Minibinder design against TusD from Buchnera aphidicola

A phenylalanine set midway along a largely hydrophobic stretch of helix was the landmark of this site on the sulfurtransferase complex subunit TusD. The site also took in neighboring strands, among them the one that ends the chain, and another helix. The starting design was an 86-residue minibinder with three helices. All structures and all effects on binding described here came from computational prediction, and none was measured in a laboratory.

Target sequence: MKYVIIVMSSPYGGEKSRSAFLFSNNLLSLGHTIDIVFFYSHGVLNANSMIYVANDDCNILHEWEKLHQNFQVPLHICINSSLKRGLINHKQSVMLEYKRSHISSCFILSGFMELFHAIQKTDRVIQF

Starting binder sequence: QNKYYRFSKRERRLLRELKRLMKKYEKLKKEKRRTKDKDDKKKLKKKIKKIKKKIEKIFEKFLKAVREDEENEEEFQEIIEKAKKN

Co-folded model of the target and the binder:
């Protein structure tokens, strides 16, 4: 089956973002496909490359990057949600003369049009 | 009939409304590009902003419906539990 995964939860202060990753990894291991993982609202914090985690904590960004690299799953981040939370990508950082980007290069800035098209073609939508 | 159903009745209704709104949005954007009068263009810009806000509202309702259906689905919960143990 084909899935669209929507992540609305922050990776901090709860388990839903980790559940989204585990669910996505399990789907792919079972031979299902994921058309897109779309990070919306507080979920955009999963893509934050400026967060430093202690040795004992789960590095959710690293887990998402591995998922993308291993299975070629498209990772999309909502433009408006990321801007509202102070997250900018490399292109935006160069234009604004910042020294660093806040979003991992594995993520593509995207919007509702791209998400809606994926939803129309998929078998199932799961949101976290 | 289908263990992996695509969308519930409520979800399908909300998706149909989203499709209708997205069509209106694209039509308004095309009209704005063709409009030269400064005042008419400003009126179209306001209409576009209003319809974008409505699209976002309906999309949030769709996501809430998806979440509520997931919370009641036994198979979804079993996959999550298995993934957590590994």
């Amino acid at each position: 089956m084909k899935y669209v995964i929507i992540v609305m939860s922050s990776p901090y202060g709860g388990e839903k973002s980790r559940s989204a990753f585990l669910f996505s990894n399990n789907l792919l291991s079972l031979g299902h496909t994921i058309d897109i993982v779309f990070f919306y609202s507080h979920g955009v914090l999963n893509a934050n490359s400026m967060i430093y985690v202690a040795n004992d904590d789960c590095n959710i960004l690293h887990e998402w990057e591995k998922l993308h690299q291993n299975f070629q799953v498209p990772l999309h981040i909502c433009i408006n949600s990321s801007l509202k939370r102070g997250l900018i990508n490399h292109k935006q950082s160069v234009m604004l003369e910042y020294k660093r980007s806040h979003i991992s290069s594995c993520f593509i800035l995207s919007g509702f049009m791209e998400l809606f098209h994926a939803i129309q073609k998929t078998d199932r939508v799961i949101q976290f | 009939q289908n263990k992996y159903y695509r969308f519930s009745k409520r979800e399908r209704r909300l998706l149909r409304e989203l499709k209708r709104l997205m069509k209106k949005y694209e039509k308004l954007k095309k009209e704005k590009r063709r409009t030269k009068d400064k005042d008419d263009k400003k009126k179209l810009k306001k209409k576009i902003k209003k319809i974008k806000k409505k699209i976002e509202k309906i999309f949030e309702k769709f996501l809430k419906a998806v979440r509520e259906d997931e919370e009641n689905e036994e198979e979804f919960q079993e996959i999550i539990e298995k993934a957590k143990k590994n």

In the starting model, binder helix 1 lay along target M113, F116 (the landmark) and I119. Helix 2 crossed target Y40, F112 and V125, and helix 3 covered target F23 and F128. A script chose mutations in the binder, and each candidate was compared with the reference, meaning the best design up to that point.

The first candidate, R6P with E26Y and E73A, was disfavored by the calculation. Binder R6 had hydrogen-bonded to the backbone of target Q120 and T122, E26 had rested on target M113, and E73 had formed a salt bridge with target R124. Proline and alanine cannot supply those polar interactions, which may be why no reliable pose emerged, although the three mutations were not separated.

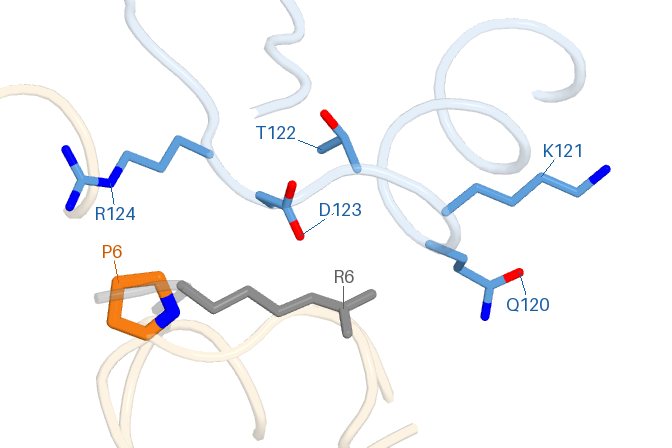
R6P near target Q120, T122 and D123, with the old side chain gray, the new one orange and target residues blue, as in all close-ups. These views use one predicted model apiece and draw its polar contacts as dashes; the text follows the consensus of the predictions, so the two can differ.

M22W and E26W together were also disfavored. Binder M22 had lain against target M113 and F116, with E26 on M113 one turn along helix 1. With both replaced, the model could not place the binder with confidence. Two rigid indole rings may have been too bulky there.

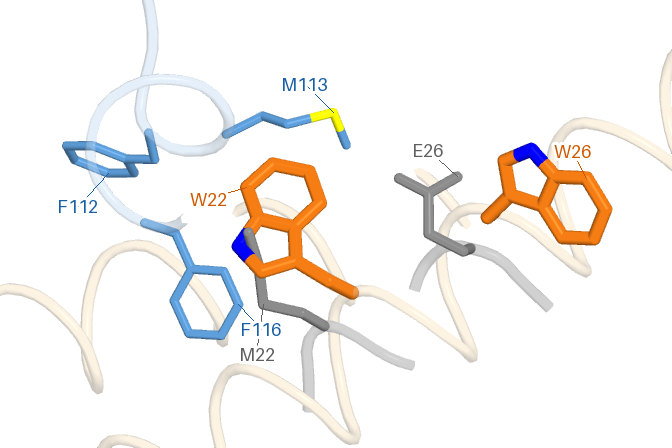
M22W and E26W beside target F112, M113 and F116.

L15W came next, and the calculation disfavored it. The leucine, in binder helix 1, had contacted target I119, whereas the tryptophan variant had no dependable pose. Since both residues are hydrophobic, size or shape was the likelier problem. The starting design remained the reference.

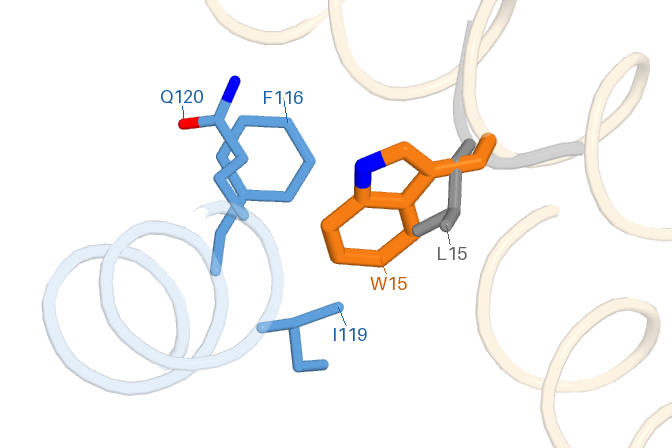
L15W near target F116, I119 and Q120, with the variant laid onto the earlier design's pose.

The pairing of E70N with I79L was favored and became the reference. In binder helix 2, E70 had touched target I126 and hydrogen-bonded to the backbone of Q127; asparagine bonded to the backbone of target V125 instead. A short amide can both donate and accept hydrogen bonds, which plausibly suited a strand edge. Binder L79 stayed on target F23, as isoleucine had, and binder Y4 left target M1. Neither mutation could be credited alone.

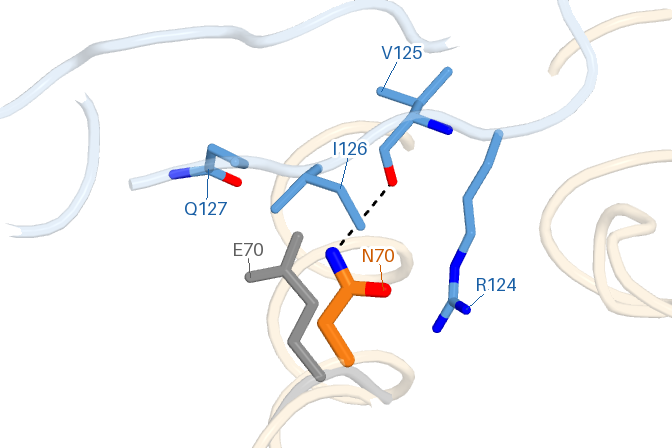
E70N along target R124, V125, I126 and Q127.

Y5M with M22G was favored by the calculation, and both were kept. Binder Y5 had only grazed target D123, and methionine found no steady partner. Glycine gave up the packing of M22 on target F112, M113 and F116, retaining only a faint touch on M113. Meanwhile binder I55 settled onto target F112 and F116, K19 moved from target F116 to Q120, and E60 lost its hydrogen bond to target Y40. Removing a side chain may have let the helices seat differently.

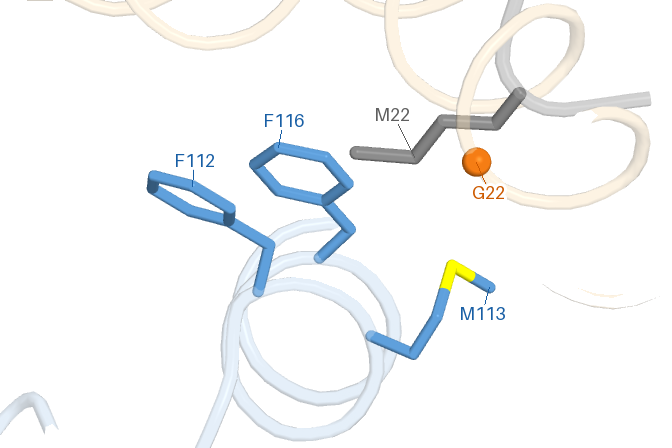
M22G opposite target F112, M113 and F116.

On its own, K19L was favored and was carried forward. The lysine in helix 1 had reached only target Q120, while leucine lay against target F116, H117 and Q120. Binder R67 also gained contact with target Q127. The likely benefit was a compact, uncharged side chain covering the aromatic ring of F116.

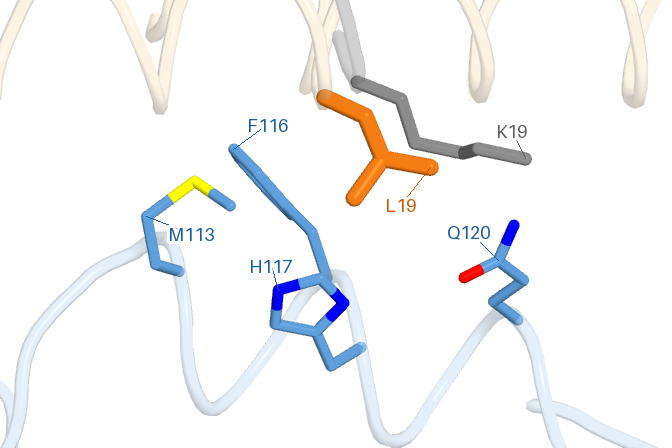
K19L with target M113, F116, H117 and Q120.

The calculation met L18N plus K52A with strong disfavor. Binder N18 still touched target F116, as leucine had, but now presented a polar amide to a nonpolar ring, a probable cost. K52 had only brushed target N80 and F112, and alanine held no contact. New interactions from binder E56, F59 and E60 did not compensate, and binder N70 lost a hydrogen bond to target R124.

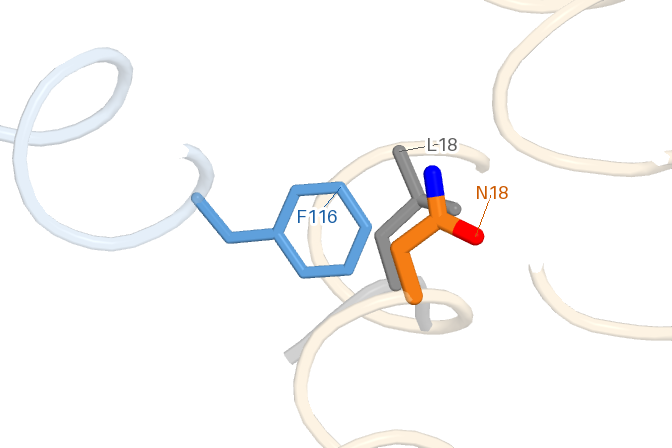
L18N next to target F116.

K3Y alone left the calculation essentially indifferent, and the reference stood. The lysine, in the binder's N-terminal loop, had no regular partner, whereas tyrosine leaned on target Q120. An extra contact from this loop apparently added little.

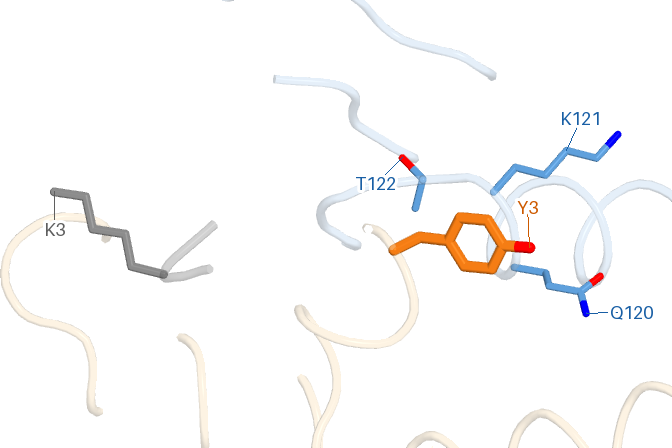
K3Y near target Q120, K121 and T122, with the old binder laid onto the new pose.

A candidate carrying L18F and E56M was heavily disfavored. Binder L18 had sat on target F116, and E56 in helix 2 had skimmed target Y40 and F112. No trustworthy pose remained to show the new contacts. Phenylalanine kept position 18 hydrophobic but may have crowded F116, or the methionine may have been responsible.

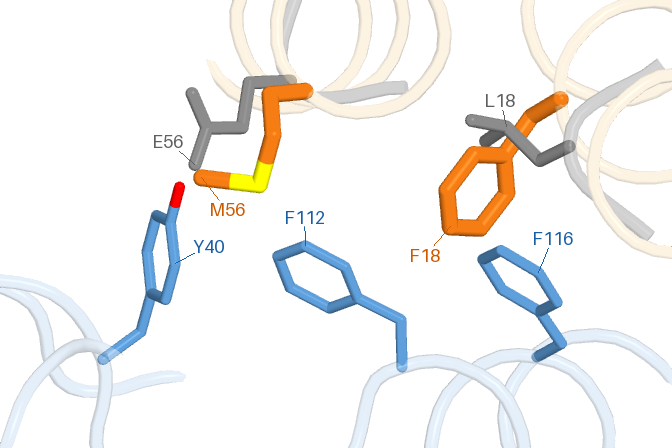
L18F and E56M among target Y40, F112 and F116.

L18I, E56Y and E73P in combination were likewise disfavored by a wide margin. They altered the same contacts with target F116, Y40 and F112, removed the salt bridge to target R124, and left the placement uncertain. Isoleucine branches closer to the backbone than leucine, and proline constrains a loop, so several causes were possible.

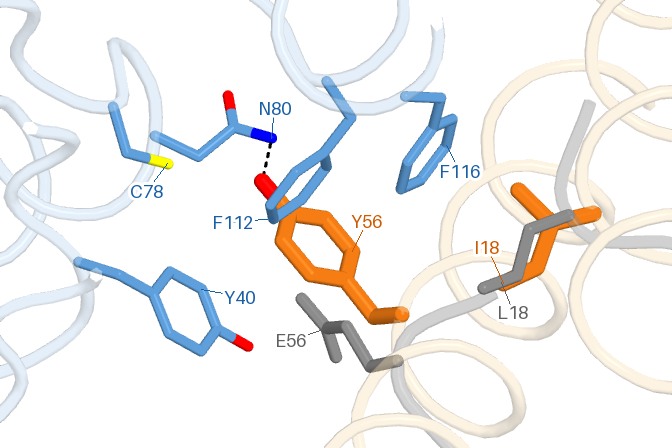
E56Y and L18I with target Y40, C78, N80, F112 and F116.

K23L, Y25Q, E26F and A83W were applied together, and the calculation strongly disfavored the set. Binder Y25 had hydrogen-bonded to target N80 and lain against F112, and glutamine did neither. Binder F26 lost the contact E26 had with target M113, which L23 touched as lightly as lysine had. In helix 3, A83 had nestled against target F23 and N26, with a backbone hydrogen bond to the latter; tryptophan met target S19 and L22 instead. Losing the tyrosine and the close approach of alanine could each have contributed.

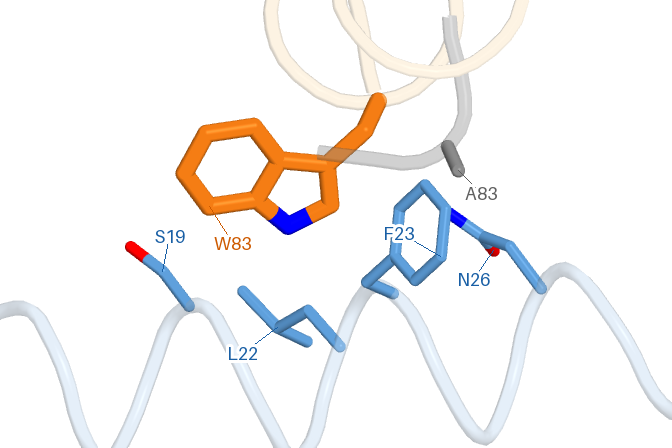
A83W beside target S19, L22, F23 and N26.

K3D with G22I was sharply disfavored. Binder K3 had lacked a steady contact, G22 had scarcely reached target M113, and the variant yielded no confident arrangement. A branched side chain at 22 may have obstructed the seating that glycine allowed, though an effect of the aspartate could not be excluded.

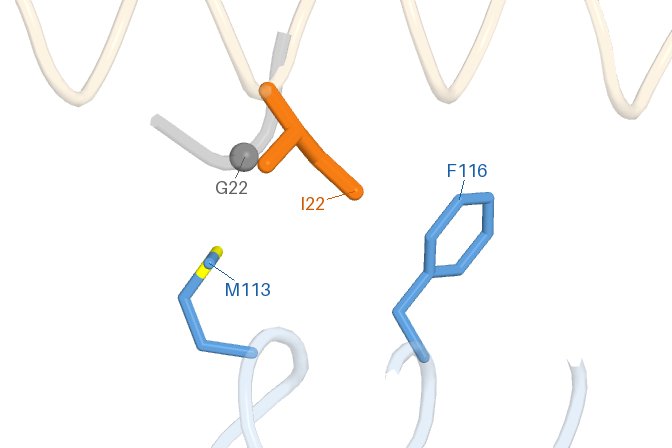
G22I facing target M113 and F116.

The candidate combining F7L, L19M, F62S and F76L was strongly disfavored too. Binder F7 and F62 had shared target I119, with F7 also on V125; L19 had covered target F116, H117 and Q120; and F76 had rested on target R124 and I126. The new contacts could not be read reliably. Giving up three aromatic rings at once probably removed too much nonpolar surface.

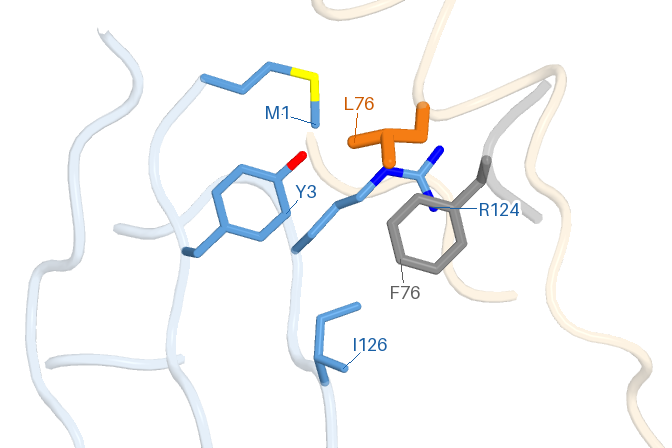
F76L near target M1, Y3, R124 and I126, with the variant laid onto the earlier design's pose.

K3Y returned alongside F59L, R67K and F76Y, a set that the calculation favored and that became the reference. Binder F59 had spanned target I6, Y40, L115 and F116; leucine kept Y40, while binder L63 shifted from target M8 to I6. Binder K67 lost the arginine's hydrogen bond to target Q127, Y76 kept target I126 but not R124, and binder Y3 had no steady partner. These changes, mostly losses, did not explain the gain.

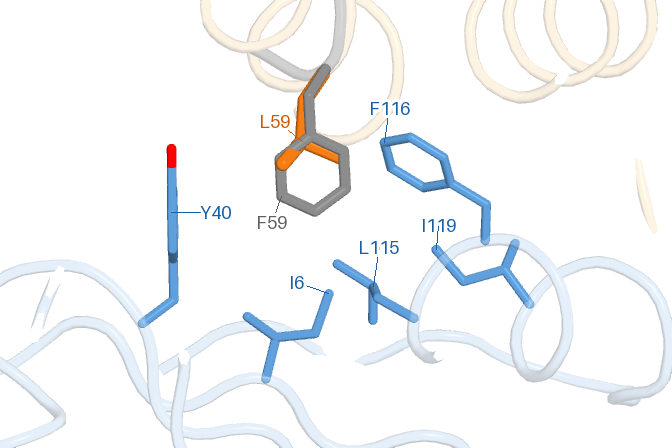
F59L among target I6, Y40, L115, F116 and I119.

K52Q, V66A and I80M were jointly favored and were all retained. Binder position 52 moved from target N80 to F112, and A66 had a lighter hold on target V125 than valine. Binder M80 extended the isoleucine's contact with target F23 to include F128, as might suit a flexible side chain between aromatic rings. Binder F62 gained target V125, and the backbones of binder L63 and A83 hydrogen-bonded to target Q127 and S19, respectively. This suggested a closer fit, without identifying which mutation produced it.

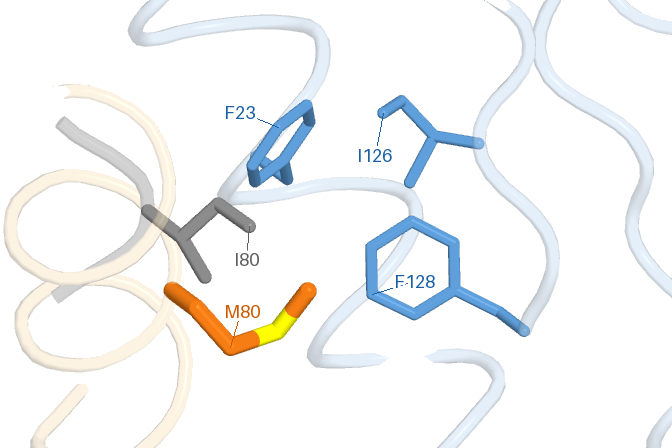
I80M with target F23, I126 and F128, with the old binder laid onto the new pose.

The calculation disfavored L59Q with K64R. Binder L59 had packed against target Y40 and L115, whereas glutamine only skimmed these and target F112 and F116. Arginine lost the faint contact of K64 with target Q127, and the backbone hydrogen bond from binder L63 disappeared. A polar amide was probably a poor match for a patch that had accommodated phenylalanine and leucine.

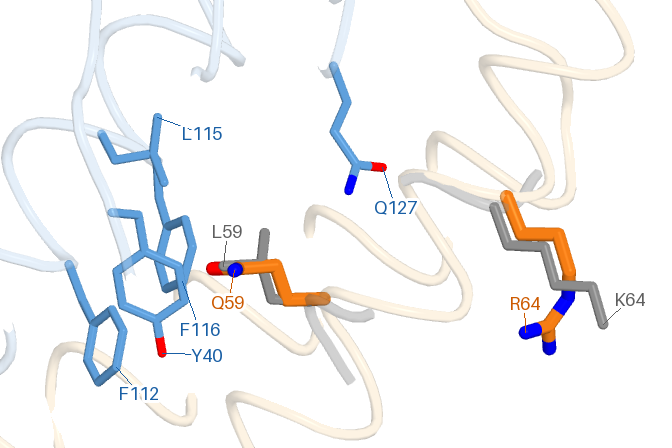
L59Q and K64R near target Y40, F112, L115, F116 and Q127.

R6K paired with G22K was disfavored by a large margin. Binder K6 touched target D123 more lightly than arginine had. Binder K22 reached target M113 and F116, which glycine had only grazed, but binder Y25 lost both target N80 and F112, and L15 lost target Q120. Filling position 22 may have displaced helix 1, although R6K was not tested separately.

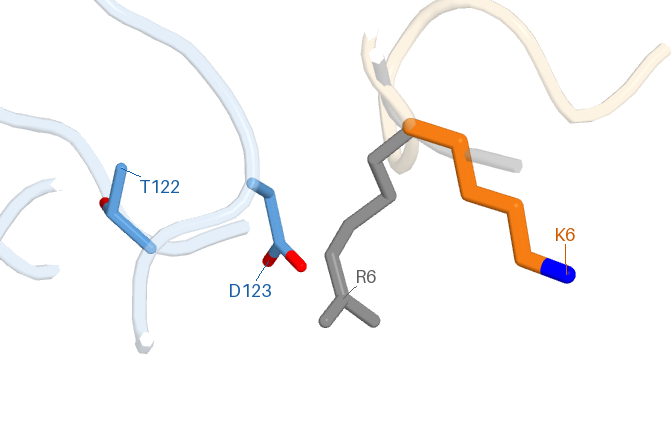
R6K beside target T122 and D123.

The best design overall was therefore the candidate that introduced K52Q, V66A and I80M. It also carried K3Y, Y5M, K19L, M22G, F59L, R67K, E70N, F76Y and I79L. The calculation strongly favored it over the start and predicted its interface with confidence.

Final binder sequence: QNYYMRFSKRERRLLRELLRLGKKYEKLKKEKRRTKDKDDKKKLKKKIKKIQKKIEKILEKFLKAAKEDNENEEEYQELMEKAKKN

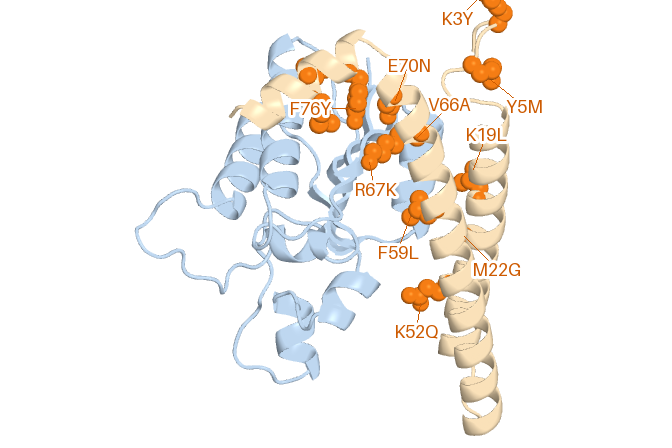
The whole final complex, with the target pale blue, the binder pale orange and side chains that differ from the start shown as orange spheres.

The predictions favored moderately sized hydrophobic side chains against the target helix bearing F116: binder L18, L19 and I55 on F116, and L15 on I119. Leucine at 19 had the most direct support, having been tested alone. Binder F7 and F62 covered target I119 and V125, L59 and L63 met target Y40, L115 and I6, and Y76, L79, M80 and the small A83 gathered around target F23. Polar groups in the favored model had specific partners: binder Y25 with target N80, N70 with the backbone of target V125, and E73 and E75 with target R124.

The predictions argued against tryptophan at binder position 15. More tentatively, because these mutations came in groups, they argued against replacing L18, Y25 or E73, putting a large side chain at 22 or an aromatic one at 26, making 59 polar, and stripping the rings from 7, 62 and 76. Overall they favored a closely fitted nonpolar surface, with glycine leaving room opposite target M113, over added bulk.